# Side-chain requirements for a minibinder against a streptococcal helicase

The target was a superfamily II DNA/RNA helicase from Streptococcus.

Target sequence: MKYATSSQLADQSIFDTVSYEKTFLRDLESVEKLILSISTAYHLTLQQLVGLVKEVSLEIYISKDDRNQTFVDQLSETGITVHAVAGSLPNVTLINDSIVWFGKLPLLIQHYDKEESMLLRIESENLFQEFREIIQEKE

Starting binder sequence: MDEEEERRENIYYLKRILQSLREEDRILNEETLDAFIRMLLKLFPHPDDEDDRELRRIYRLIRDGDYDGAADELYDFLDRKAR

Structure prediction before any mutation:
Amino acid sequence: MKYATSSQLADQSIFDTVSYEKTFLRDLESVEKLILSISTAYHLTLQQLVGLVKEVSLEIYISKDDRNQTFVDQLSETGITVHAVAGSLPNVTLINDSIVWFGKLPLLIQHYDKEESMLLRIESENLFQEFREIIQEKE
Amino acid sequence: MDEEEERRENIYYLKRILQSLREEDRILNEETLDAFIRMLLKLFPHPDDEDDRELRRIYRLIRDGDYDGAADELYDFLDRKAR
């Protein structure tokens, strides 16, 4: 492995809730299909999603949970495809056919515990498809 | 779903990501393995003394450049914590 030669922004795997923004927005510049899988949304940043939906194919999967019901109702009024599923979902964002963001992305989901969480970005068609299948199995 | 079940499922997803990267011959390195451990620790509030010993062993393997050995130990750790 040529870590030094392959560790450019496209190969960076680890981000925090601030450092991820530049890379995530770059991923969105060429987005054609965006799939959001959300376990619990405390506050969804709906305005950013509405801007995206006019230009890309957007699917949202969210767990059926009383805590999420208000967001599901709001999203249903926007024309965005929303799938409310009975089982728990991973917090993952899938872009096009190979980009996997694992974790809760603050640009899309806000919640009170700010968290310092770490986010993983992985470019892998196989992992992308594995999460697609996991999401489909819960639907 | 309660918080403990959600936590175990997230640990399970980390285990699957780690395994997928290994199956694809993606080179595991110190930065990636450290990221998995740090994400695990966010999901896992208070490691006991045994957990600390295992994590120190994993970091020792990483320091020595034995990334395959570190990944093996980390997979086993994730597998135990996901159950």
């Amino acid at each position: 492995m040529k870590y030094a030669t392959s560790s450019q922004l496209a190969d960076q795997s680890i981000f925090d809730t601030v450092s991820y923004e530049k890379t995530f927005l770059r991923d969105l510049e060429s987005v054609e299909k965006l799939i959001l899988s959300i376990s619990t949304a405390y506050h969804l940043t709906l305005q950013q999603l509405v801007g995206l939906v006019k230009e890309v194919s957007l699917e949202i999967y969210i767990s059926k949970d009383d805590r999420n019901q208000t967001f599901v109702d709001q999203l249903s009024e926007t024309g965005i495809t929303v799938h409310a599923v009975a089982g728990s979902l991973p917090n993952v964002t899938l872009i096009n056919d190979s980009i996997v963001w694992f974790g809760k992305l603050p640009l899309l989901i806000q919640h009170y515990d700010k968290e310092e969480s770490m986010l993983l970005r992985i470019e892998s068609e196989n992992l992308f498809q594995e999460f697609r299948e996991i999401i489909q199995e819960k639907e | 779903m309660d918080e403990e079940e959600e936590r175990r499922e997230n640990i399970y997803y980390l285990k699957r990501i780690l395994q997928s990267l290994r199956e694809e011959d993606r080179i595991l390195n110190e930065e990636t393995l450290d990221a998995f451990i740090r994400m695990l620790l966010k999901l896992f509030p208070h490691p006991d003394d045994e957990d600390d010993r295992e994590l120190r062993r994993i970091y020792r393997l990483i320091r020595d450049g034995d990334y395959d050995g570190a990944a093996d130990e980390l997979y086993d750790f994730l597998d135990r914590k996901a159950r």

Every complex described here was modelled, so structures and binding outcomes alike are predictions rather than measurements.

## The target-facing side of helices 1 and 2

The first design combined Y13F and R16N in binder helix 1, and it underperformed in silico against the starting sequence, which served as the baseline. F13 kept the tyrosine's packing against target P90, F102, F131 and I134, but N16 gave up the arginine's packing and salt bridge with target E130. Although binder I17 gained contact with target L120, the lost charge pair or the missing tyrosine hydroxyl may have counted for more.

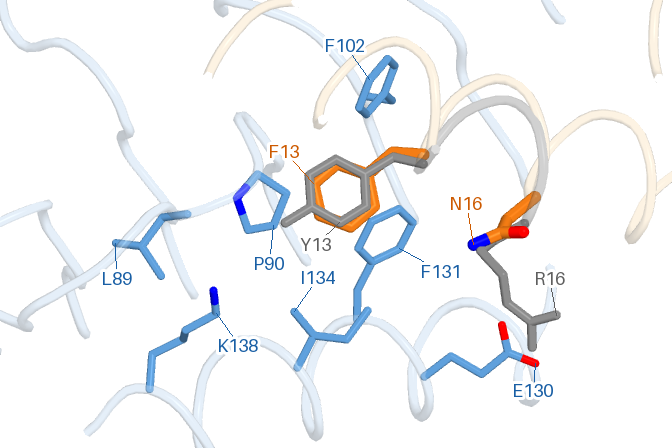
Y13F and R16N near target P90, F102, E130, F131 and I134, with old side chains gray, new ones orange and target residues blue. Throughout, dashed lines are the polar contacts of just the one model drawn; a bond that most other predictions lack is treated as absent in the text.

E24M with A35S produced a large predicted loss. In the baseline, binder E24 hydrogen-bonded to target S124 and lay against N126, while A35 in helix 2 rested on target I14. The mutations made a polar contact nonpolar and a nonpolar one polar, but the variant could not be placed reliably, so its contacts were unknown.

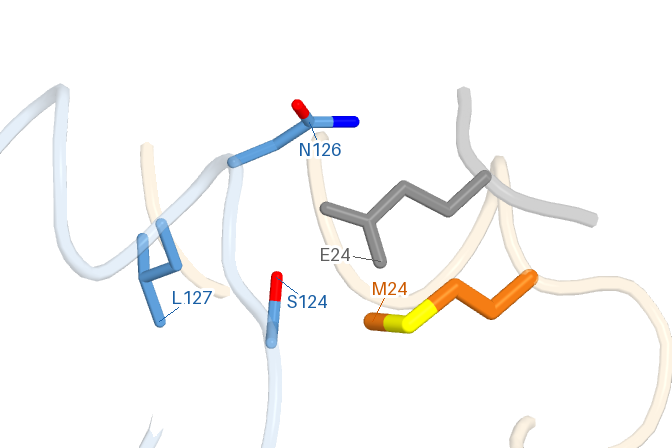
E24M, laid onto the baseline pose, beside target S124, N126 and L127.

The pair E9R and I17T was predicted to destabilize the complex severely. Binder E9 had bonded to target S88 and K138, and I17 had sat among hydrophobic target residues F102, I122, L127 and F131. No dependable pose emerged, leaving charge repulsion near the lysine and a hydroxyl in the nonpolar patch as possible causes.

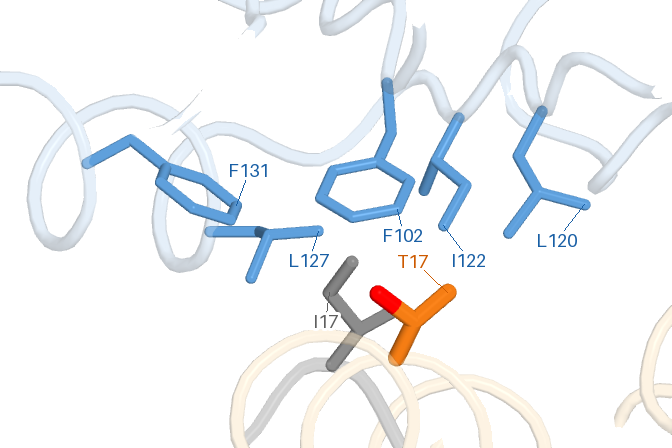
I17T among target F102, L120, I122, L127 and F131.

With Y13V and L14Y, the modelled interaction became much weaker. Both original side chains had packed against target F102, and the variant's placement was uncertain. Valine may have been too short to cover the surface beneath binder Y13, or tyrosine too bulky at position 14.

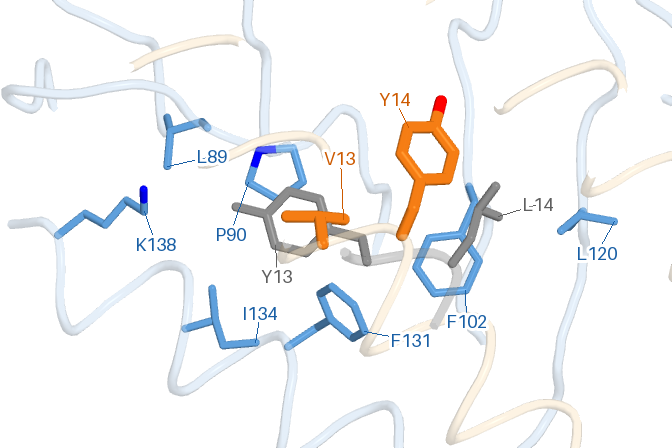
Y13V and L14Y near target P90, F102, L120, F131 and I134.

The predicted effect of E6N with R38F was negative. N6 lost the glutamate's hydrogen bond to target S39, whereas F38 lay on target M118 as the arginine had, and binder I17 picked up target L120. This pointed tentatively to position 6, where asparagine is shorter and uncharged.

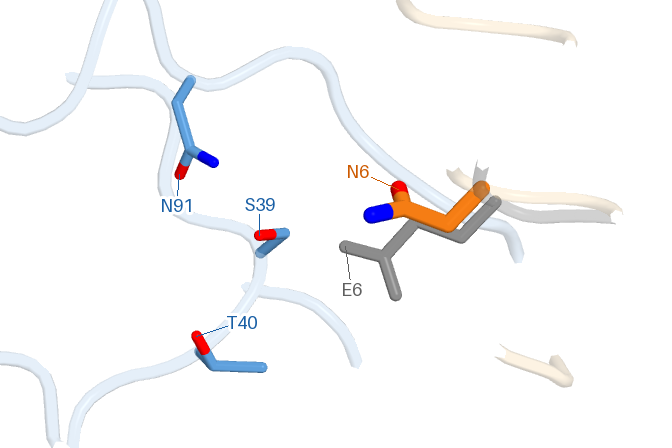
E6N beside target S39, T40 and N91.

A design carrying E9D and N10M performed about as well as the baseline in silico and was not retained. D9 kept the hydrogen bond to target S88 but lost the salt bridge to K138. M10 settled against target F102, which the asparagine had only grazed, while binder R38 left target M118. These changes may have cancelled, or each may have mattered little.

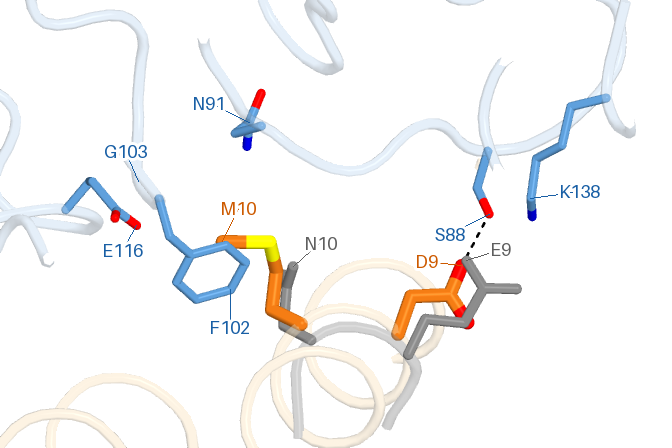
E9D and N10M near target S88, N91, F102 and K138.

## The ends of helix 1

L21R with E24D outperformed the baseline in silico. Binder L21 had simply packed against target I122; R21 preserved that contact while adding a salt bridge to target D11 and a hydrogen bond to Q12. Arginine plausibly suited this boundary because its aliphatic stem can cover a hydrophobic residue while its charged tip reaches polar ones. D24 stayed against target N126 and hydrogen-bonded to it instead of S124.

The pose also shifted. Binder E6 formed a salt bridge with target K104, binder R26 exchanged its bond to the target E123 backbone for a salt bridge with D11, and binder R38 moved from target M118 to I14. Neither mutation could be credited alone, and both were carried into the new baseline.

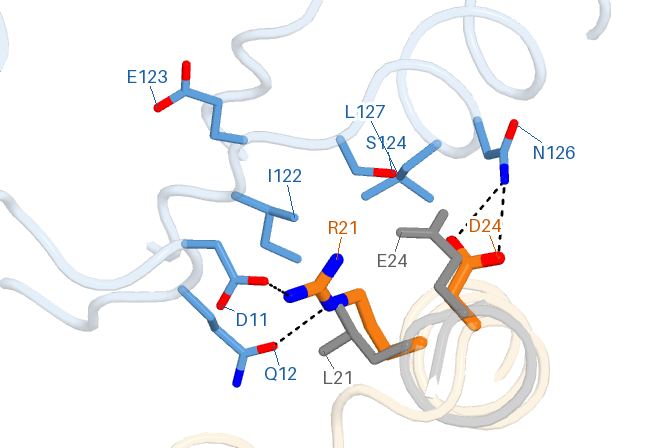
L21R and E24D near target D11, Q12, I122, S124 and N126.

M1D and T32S left the modelled interaction essentially unchanged and were not kept. D1 lost the methionine's packing on target S88, suggesting that this contact was dispensable. Binder residue 32 kept its hydrogen bond to target Q12, as was reasonable for a bond made through the backbone.

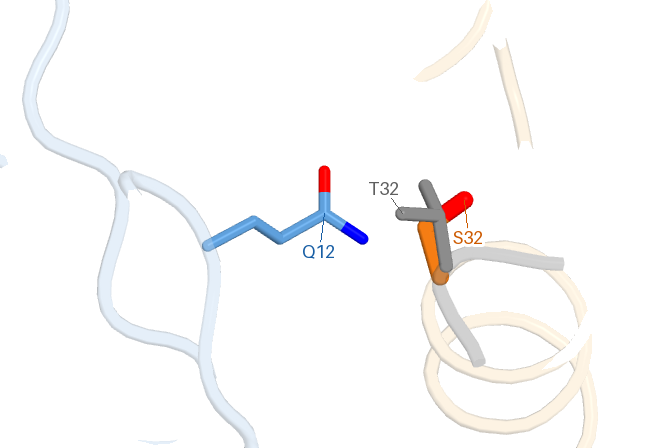
T32S beside target Q12.

A large predicted loss followed E6H and L14F. H6 lacked the salt bridge to target K104, and F14 did not maintain the leucine's contact with target F102. In the shifted pose, binder S20 met target L127, R38 returned from target I14 to M118, and binder M39 lost target I14 and L119. As with L14Y, an aromatic ring may have fitted poorly, although the lost charge was also a candidate.

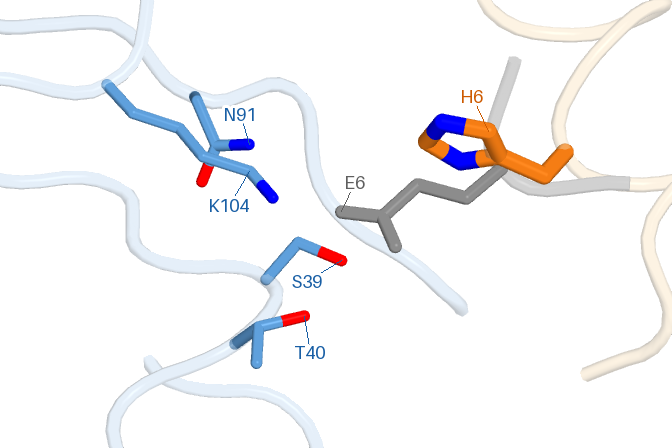
E6H near target S39, T40, N91 and K104.

E6F together with S20L underperformed by a wide margin in silico. F6 only brushed target N91 and could not pair with K104. L20 packed against target L127 and E130, which the serine had scarcely reached. The added packing apparently failed to offset the lost salt bridge, or was itself unfavorable beside a carboxylate.

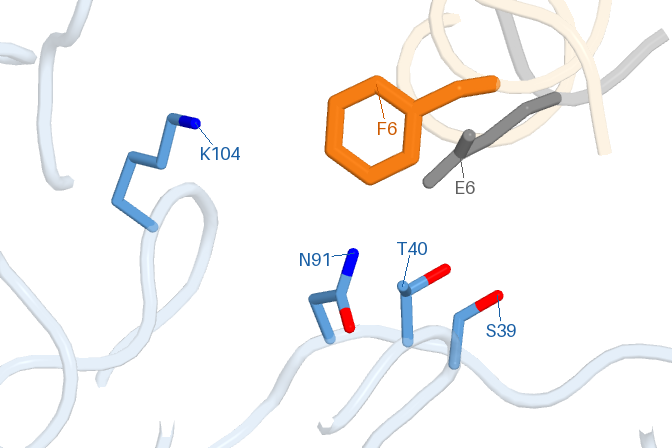
E6F near target S39, T40, N91 and K104.

## The hydrophobic center and its borders

For S20R with A35F, the predicted effect was strongly negative. R20 lay against target L127 and formed a salt bridge with E130, F35 extended the alanine's contact with target I14 to S13 and L120, and binder T32 gained a hydrogen bond to target Q12. However, binder E6, R26 and M39 lost target K104, D11 and L119, respectively. The larger side chains seemed to gain local contacts at the expense of the wider fit.

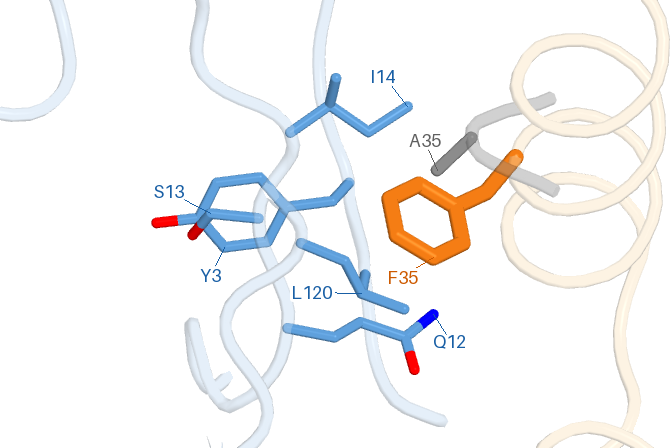
A35F among target Y3, Q12, S13, I14 and L120.

I17F and D24H were predicted to destabilize the complex greatly. Binder I17 had fitted against target F102, L127 and F131, and D24 had bonded to target N126. The variant had no trustworthy pose, so crowding by the phenyl ring and loss of the aspartate's bond remained conjectures.

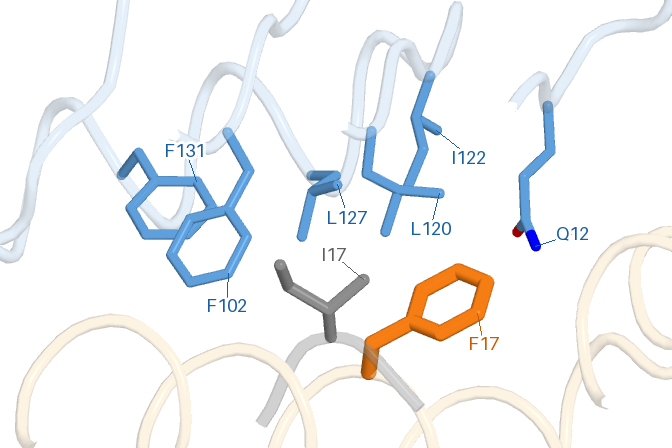
I17F, laid onto the baseline pose, among target F102, L120, I122, L127 and F131.

When Y13F was paired with R38N, the modelled interaction weakened sharply. F13 again retained the tyrosine's packing partners, but N38 nearly lost the arginine's contact with target I14, and binder M39 parted from target L119. Looser packing of helix 2 was one explanation. Since both designs containing Y13F fell behind, the hydroxyl may also have mattered in a way the contacts did not show.

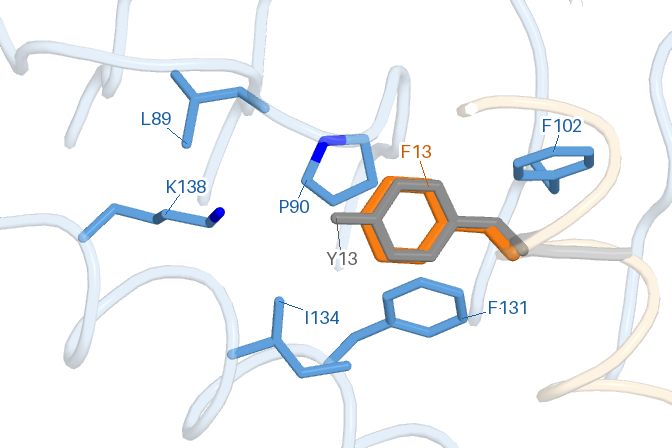
Y13F near target P90, F102, F131 and I134.

## The polar rim

N10D with K42N gave a predicted gain. Binder N10 had only skimmed target N91 and F102, whereas D10 hydrogen-bonded to N91. Binder K42 had rested on target M118; N42 packed against both S117 and M118 and hydrogen-bonded to the target backbone at E116 and M118. A short amide that both donates and accepts hydrogen bonds probably suited this loop. The two contributions were not separated, and both mutations entered the baseline.

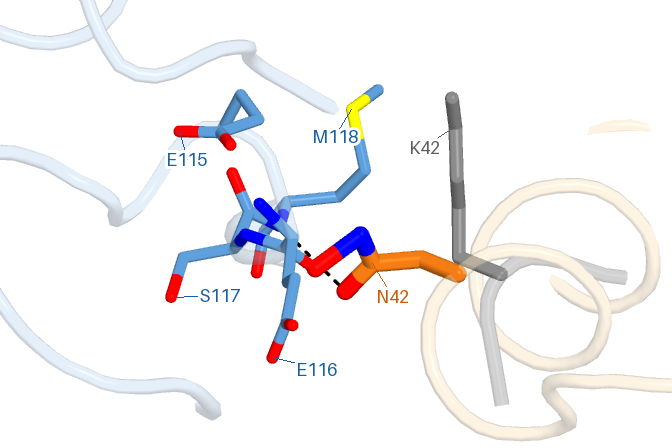
K42N beside target E115, E116, S117 and M118.

The design with S20R and A82S underperformed this baseline in silico. The binder adopted a different pose, in which R20 formed salt bridges with target E133 and E137 in place of the serine's hydrogen bond to E130. Position 82, in binder helix 4, had no persistent target contact before or after, making the arginine the likelier cause.

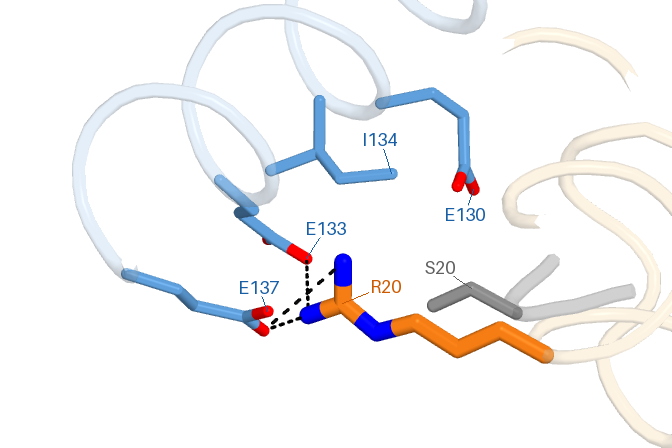
S20R, with the old binder laid onto the new pose, near target E130, E133, I134 and E137.

The predicted effect of E9G with E31F was roughly neutral, and the baseline was kept. G9 lost the glutamate's hydrogen bond and packing with target S88, and F31 lost a marginal contact with target L9. Neither binder side chain appeared essential.

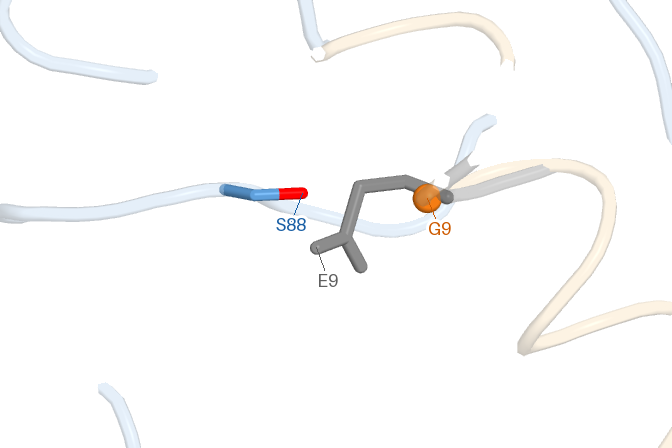
E9G beside target S88.

## What the predictions favored

The best design carried N10D, L21R, E24D and K42N. It far outperformed the starting sequence in silico, and its interface was modelled with confidence.

Final binder sequence: MDEEEERREDIYYLKRILQSRREDDRILNEETLDAFIRMLLNLFPHPDDEDDRELRRIYRLIRDGDYDGAADELYDFLDRKAR

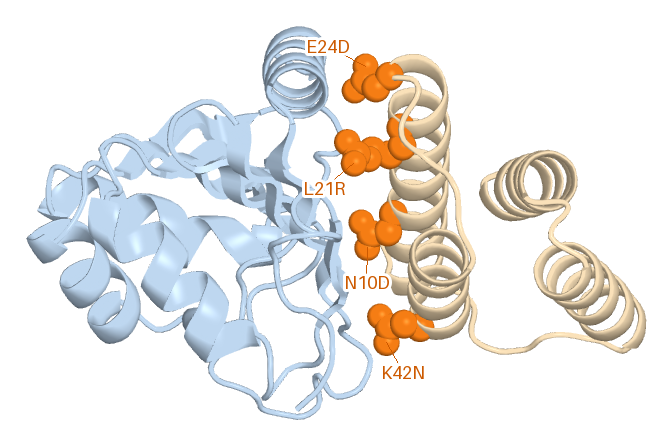
The whole final complex, with the target pale blue, the binder pale orange and side chains that differ from the start as orange spheres.

Because mutations came in pairs, preferences at single positions remained inferences. The predictions favored a hydrophobic center in which binder Y13, L14 and I17 covered the target surface around F102 and F131, while binder A35, F36, R38 and M39 covered target I14 and M118 to L120. This argued for tyrosine at 13, aliphatic residues at 14 and 17, a small nonpolar residue at 35 and long side chains at 38 and 39.

Around that center, the predictions favored polar groups matched to their partners in charge and reach: glutamate at binder position 6 for target S39 and K104, aspartates at 10 and 24 for target N91 and N126, arginines at 21 and 26 for target D11, serine at 20 for target E130, and asparagine at 42 for the target backbone at E116 and M118. Binder positions 1, 9, 31 and 32 tolerated some change. The predictions weighed against removing the acid at 6, placing aromatic rings at 14, 17 or 35, and enlarging residue 20, even where the larger side chain made new contacts.